Q: The target is ferric uptake regulation protein: MYDGDYALRQEDLVRLLESRGVTPTEQRLEVGKVVLRQPQHLSADEILAEVNREQARVSKATVYNTLKLFVERGLVREINVDPTRMIYDSTTRPHHHFYNSDSGRLYDIEPGAVEISAMPRLPDGTVEDGVEVIIRIRNRP

The starting nanobody, numbered sequentially, is: QLQLVESGGGLVQAGGSMRLSCAASRNVSNYFMGWHRQAPGKQRELVAKILDKFTRYADSVKGRFTISRDNTKNTVYLQMNSLKVEDTAVYYCAAYNYSRREFYWGQGTQVTVSS

A: All structures and binding effects discussed here are computed predictions, not experimental measurements.

Q: Does the first step, D52L/N97S, reduce binding to the target?

A: Yes, it reduces predicted binding, so the start remains the current lead. The edits lie in CDR2 and CDR3, respectively. Neither design docks reliably, so contacts offer no explanation.

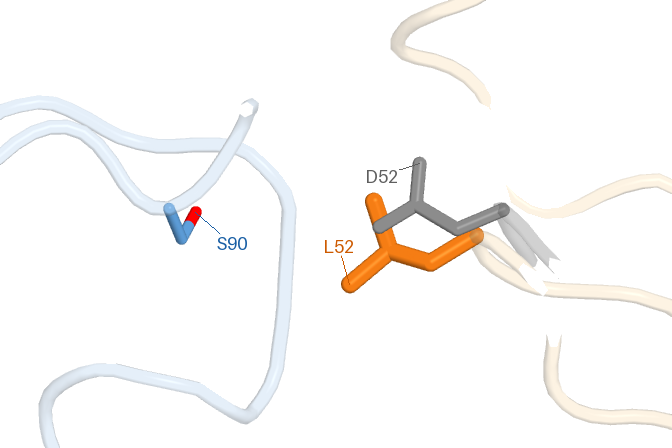
D52L near target S90, with the old binder overlaid on the new pose: old side chain gray, new orange, target residues blue. Throughout, dashed lines are the polar contacts of just the one model drawn; the text follows the consensus of the predictions, so the two can differ.

Q: After R100F, in CDR3, does binding go down?

A: Yes, it is predicted to go down. The placement is still uncertain, leaving the cause unknown.

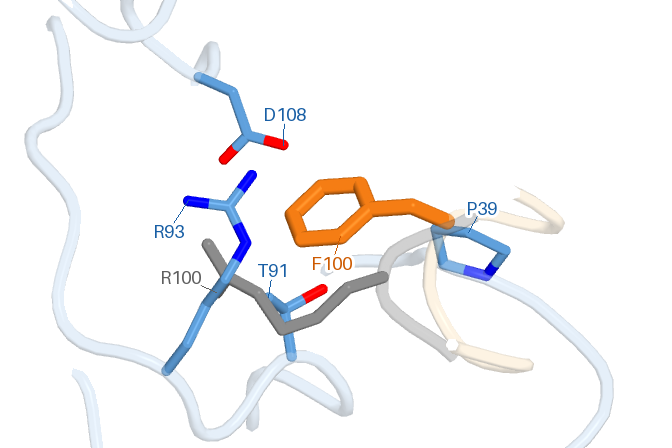
R100F with target P39, T91, R93 and D108, the old binder overlaid on the new pose.

Q: How does F103L fare against the current lead?

A: It fares far better in the prediction and becomes the current lead. The binder now has a credible pose, with L103 in CDR3 against target Y6. The smaller hydrophobic side chain may fit there more easily.

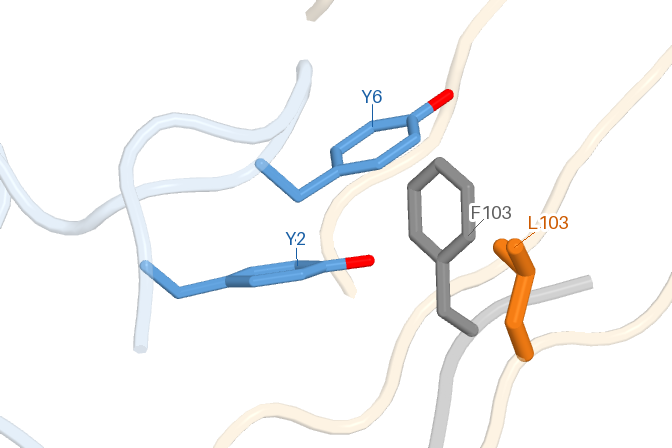
F103L with target Y2 and Y6.

Q: Does N30D reduce binding?

A: Yes, modelled binding falls. In CDR1, N30 rests against target R20 and hydrogen-bonds to it through its own backbone. Aspartate hardly reaches that arginine, despite their opposite charges.

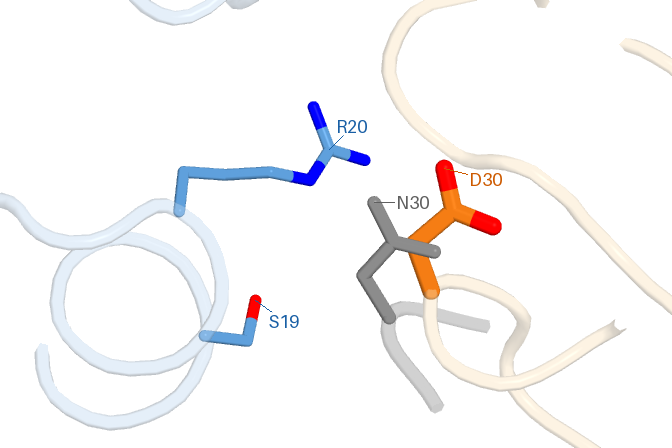
N30D with target S19 and R20.

Q: After F54W/E102Q, does binding go down?

A: Yes, predicted binding drops sharply. F54 in CDR2 lies against target E11 and R15, and E102 in CDR3 against target R93. The variant has no dependable pose, and neither edit can be blamed alone.

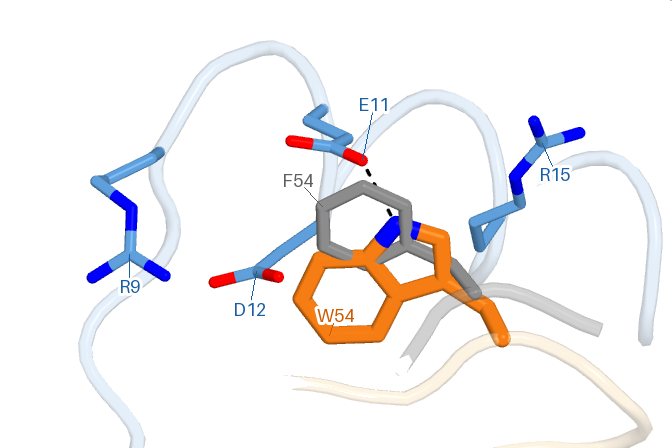
F54W with target R9, E11, D12 and R15.

Q: How does Y98F compare with the current lead?

A: It is predicted to fare worse. Both CDR3 rings contact target L8 and L16, and phenylalanine also packs against L36. Only tyrosine hydrogen-bonds to the target backbone at L36 and R37, so its hydroxyl probably matters.

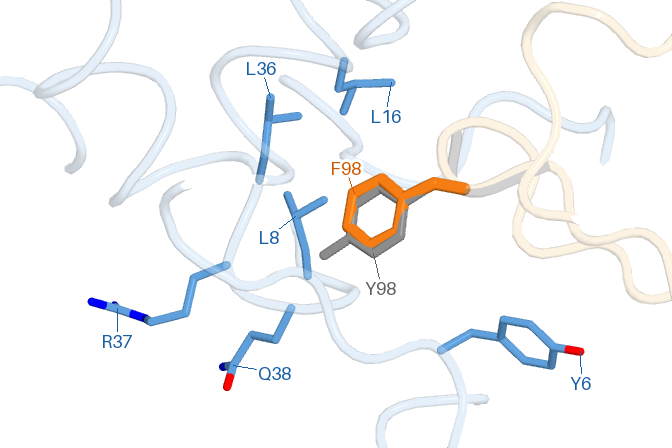
Y98F with target L8, L16, L36 and R37.

Q: Does R101W reduce binding?

A: Yes, computed binding weakens. In CDR3, tryptophan keeps arginine's contacts with target P39 and T91, adds Y2 and L36 through Q38, and bonds to the S90 backbone. However, binder K49 leaves target Y6, and binder R100 loses its backbone bond to target R93. The bulky ring may gain contacts at other residues' expense.

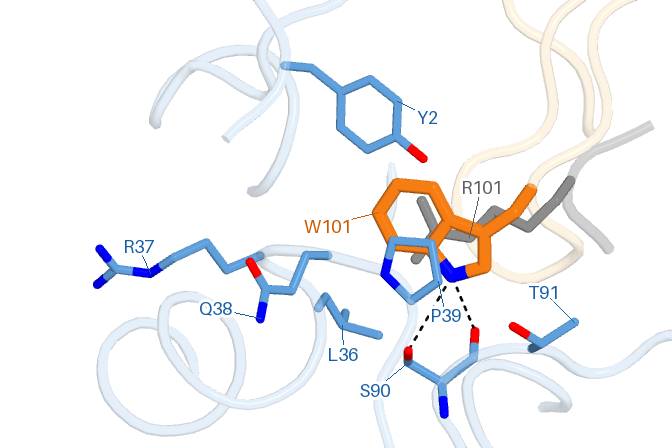
R101W with target Y2, L36 through P39, S90 and T91.

Q: After F54G, does binding go down?

A: No, predicted binding goes up, making this the current lead. Without the CDR2 ring, contact with target E11 disappears and R15 is only grazed. Binder Y98 also loses its bond to the target R37 backbone. These losses don't explain the gain, though glycine might ease loop strain.

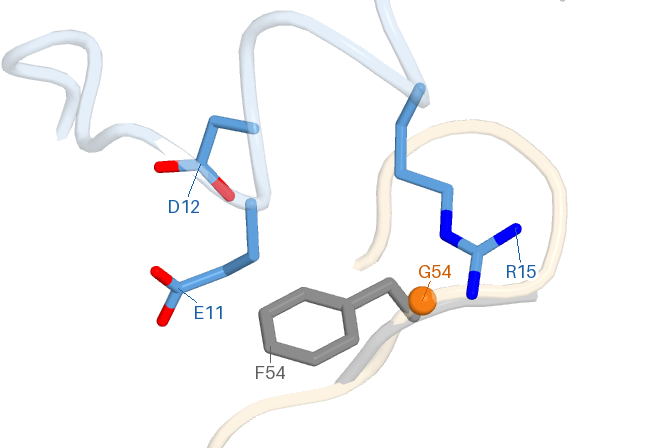
F54G with target E11, D12 and R15.

Q: How does R100Y/R101Y fare?

A: It fares worse in the model. Binder position 100 loses its backbone bond to target R93, while 101 trades the current lead's salt bridge with target D3 for broader packing and a bond to the L36 backbone. New salt bridges from binder K49 and E102 to target D12 and R93 apparently don't compensate, and some packing elsewhere is lost. The edits' effects can't be separated.

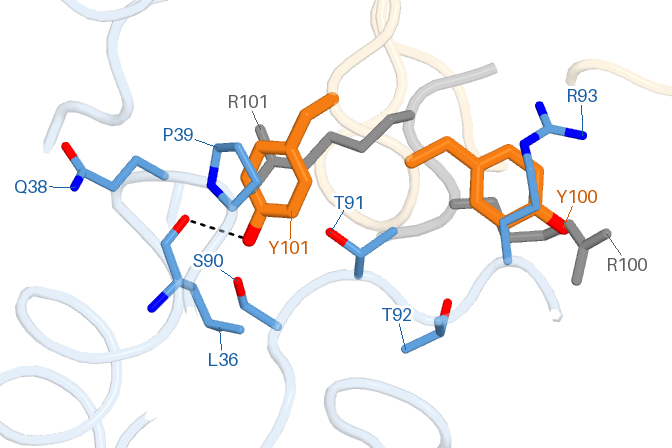
R100Y/R101Y with target L36, P39 and S90 through R93.

Q: Does Y96W reduce binding?

A: Yes, it is expected to. Y96 in CDR3 hydrogen-bonds to target D3 and sits against Y6. Tryptophan instead meets target R37, Q38 and P39 in a different binding pose, suggesting that the original site accommodates it poorly.

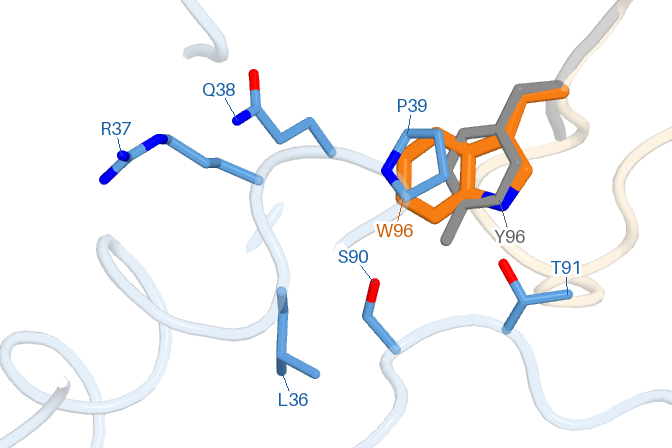
Y96W with target R37, Q38 and P39, the old binder overlaid on the new pose.

Q: After R101S, does binding go down?

A: Yes, steeply in the prediction, and no reliable pose remains. Serine is probably too short to replace arginine's packing against target M1, P39 and T91, and it has no charge to pair with D3.

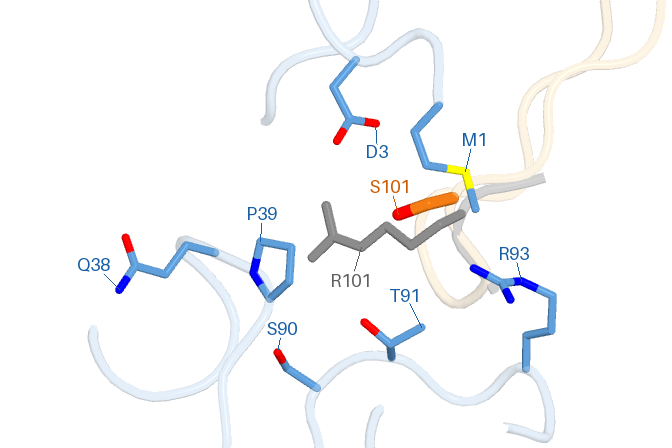
R101S overlaid on the earlier pose, with target M1, D3, P39 and T91.

Q: How does L51W fare against the current lead?

A: It is predicted to fare far worse. L51 in CDR2 nestles against target R15 and L16, whereas the variant cannot be placed with confidence. Tryptophan may be too large for that space.

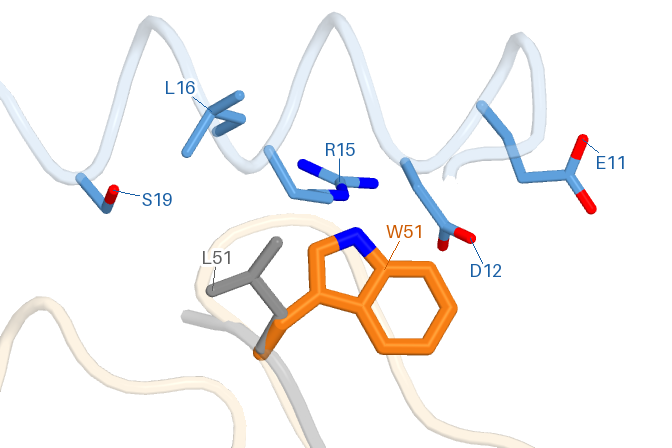
L51W overlaid on the earlier pose, with target R15 and L16.

Q: Does N30Y/R56K reduce binding?

A: No, it increases predicted binding, and both edits carry forward. Y30 lies against target S19 and R20, giving up the backbone bond to R20. In CDR2, K56 loses arginine's salt bridges with target E11 and D12 and its packing against R9, yet stays near R9's like charge. Binder S99 also loses a bond to target R20. Tyrosine's wider contact might offset this, but neither edit is isolated.

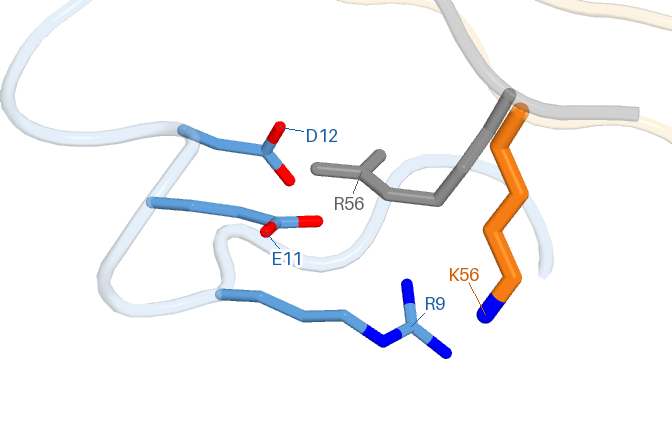
R56K with target R9, E11 and D12.

Q: After R100I, does binding go down?

A: Yes, computed binding falls a long way, and docking becomes uncertain. R100 lies along target T92 and R93, its backbone bonding to R93. Isoleucine branches close to the backbone and may disturb that arrangement.

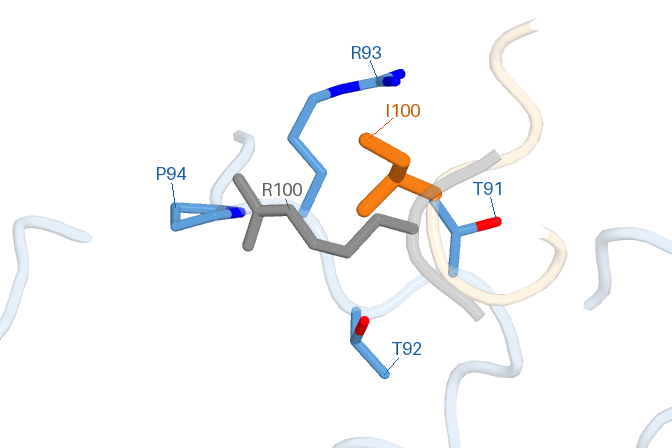
R100I with target T91 through P94.

Q: How does Y30D fare?

A: Far worse, according to the model. The ring's packing against target S19 and R20 shrinks to a glancing touch on R20. As with N30D, opposite charge seems a poor substitute for close contact.

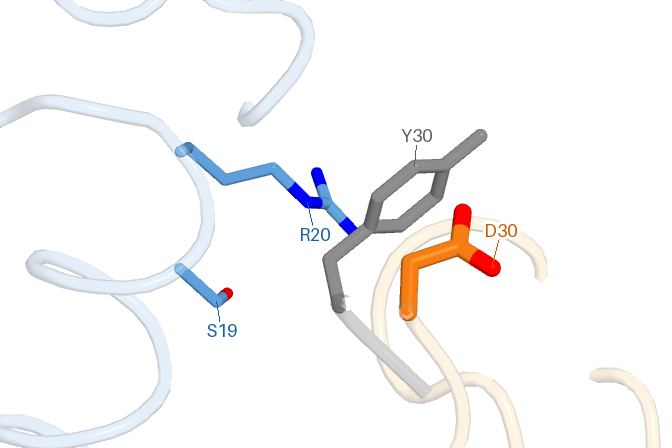
Y30D with target S19 and R20.

Q: Does K49M reduce binding?

A: Yes, it greatly reduces predicted binding and leaves no trustworthy pose. K49 in CDR2 packs against target Y6 and hydrogen-bonds to the D5 backbone. Methionine removes a like charge near target R9, but losing the bonding amine probably costs more.

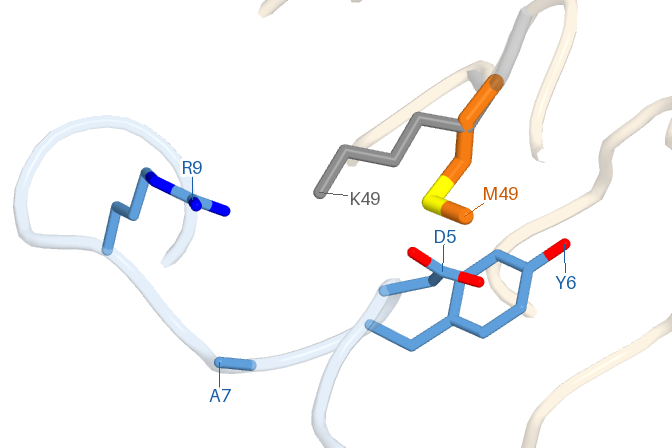
K49M overlaid on the earlier pose, with target D5, Y6 and R9.

Q: After Y30T/S99N, does binding go down?

A: No, predicted binding stays about level, and the current lead is kept. T30 loses target S19 but touches and hydrogen-bonds to R20. In CDR3, N99 keeps serine's bonds to target T92, swaps a bond to the G74 backbone for one to L75, and also bonds to R20. Gains and losses may cancel.

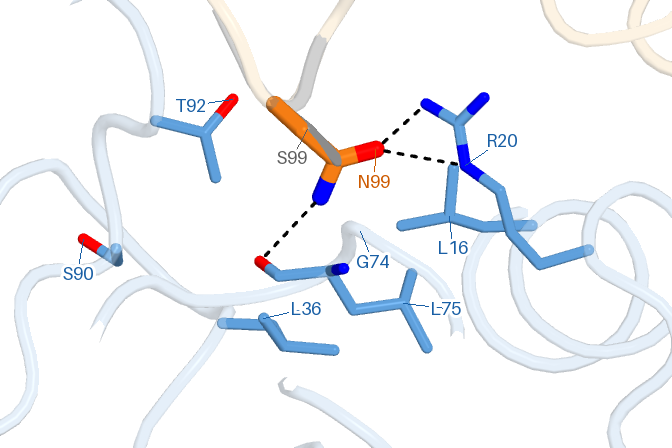
S99N with target R20, G74, L75 and T92.

Q: How does L51Y compare with the current lead?

A: It fares far worse in the prediction. Leucine's fit against target R15 and L16 gives way to an uncertain pose, again suggesting too little room for a large aromatic ring.

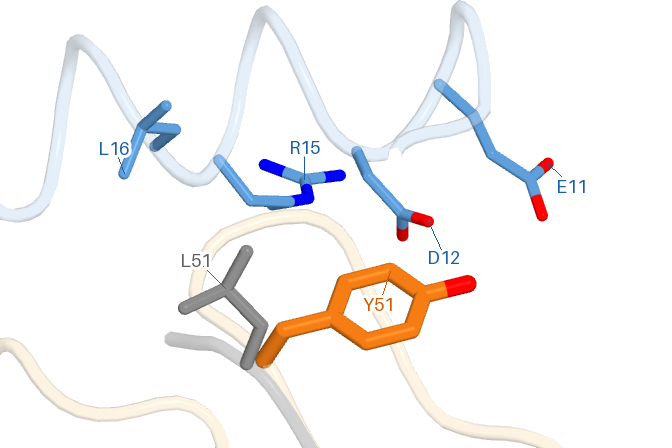
L51Y overlaid on the earlier pose, with target R15 and L16.

Q: Which design comes out best overall?

A: The one carrying N30Y/F54G/R56K/F103L, predicted to bind far better than the start, with moderate confidence in its interface: QLQLVESGGGLVQAGGSMRLSCAASRNVSYYFMGWHRQAPGKQRELVAKILDKGTKYADSVKGRFTISRDNTKNTVYLQMNSLKVEDTAVYYCAAYNYSRRELYWGQGTQVTVSS

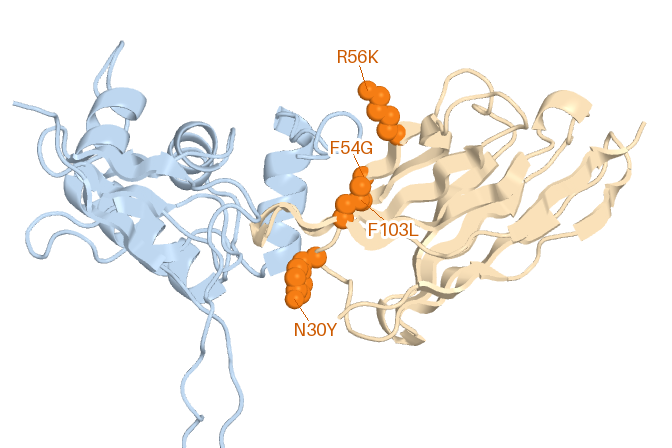
The final complex, with the target pale blue, the binder pale orange and side chains that differ from the start as orange spheres.

Q: What does this target want from a binder?

A: The predictions favor surrounding target Y6 with binder F32, H36, K49, Y96 and L103. There they prefer leucine to phenylalanine at 103, tyrosine to tryptophan at 96, and a lysine at 49 that can bond to the target backbone.

Along CDR3, they favor a tyrosine at 98 that both packs and hydrogen-bonds, a small polar residue at 99 bonding to target T92, and arginines at 100 and 101 against target P39 and T91 through R93. Facing the target helix from R15 to R20, they favor a medium-sized hydrophobic residue, leucine, at binder position 51 and a neutral residue that packs against the helix at 30. Glycine is preferred to phenylalanine at 54.

They weigh against aspartate at binder position 30, large aromatics at 51, isoleucine or phenylalanine at 100, and serine or tryptophan at 101. Added contacts alone do not assure stronger predicted binding, especially when existing hydrogen bonds are lost.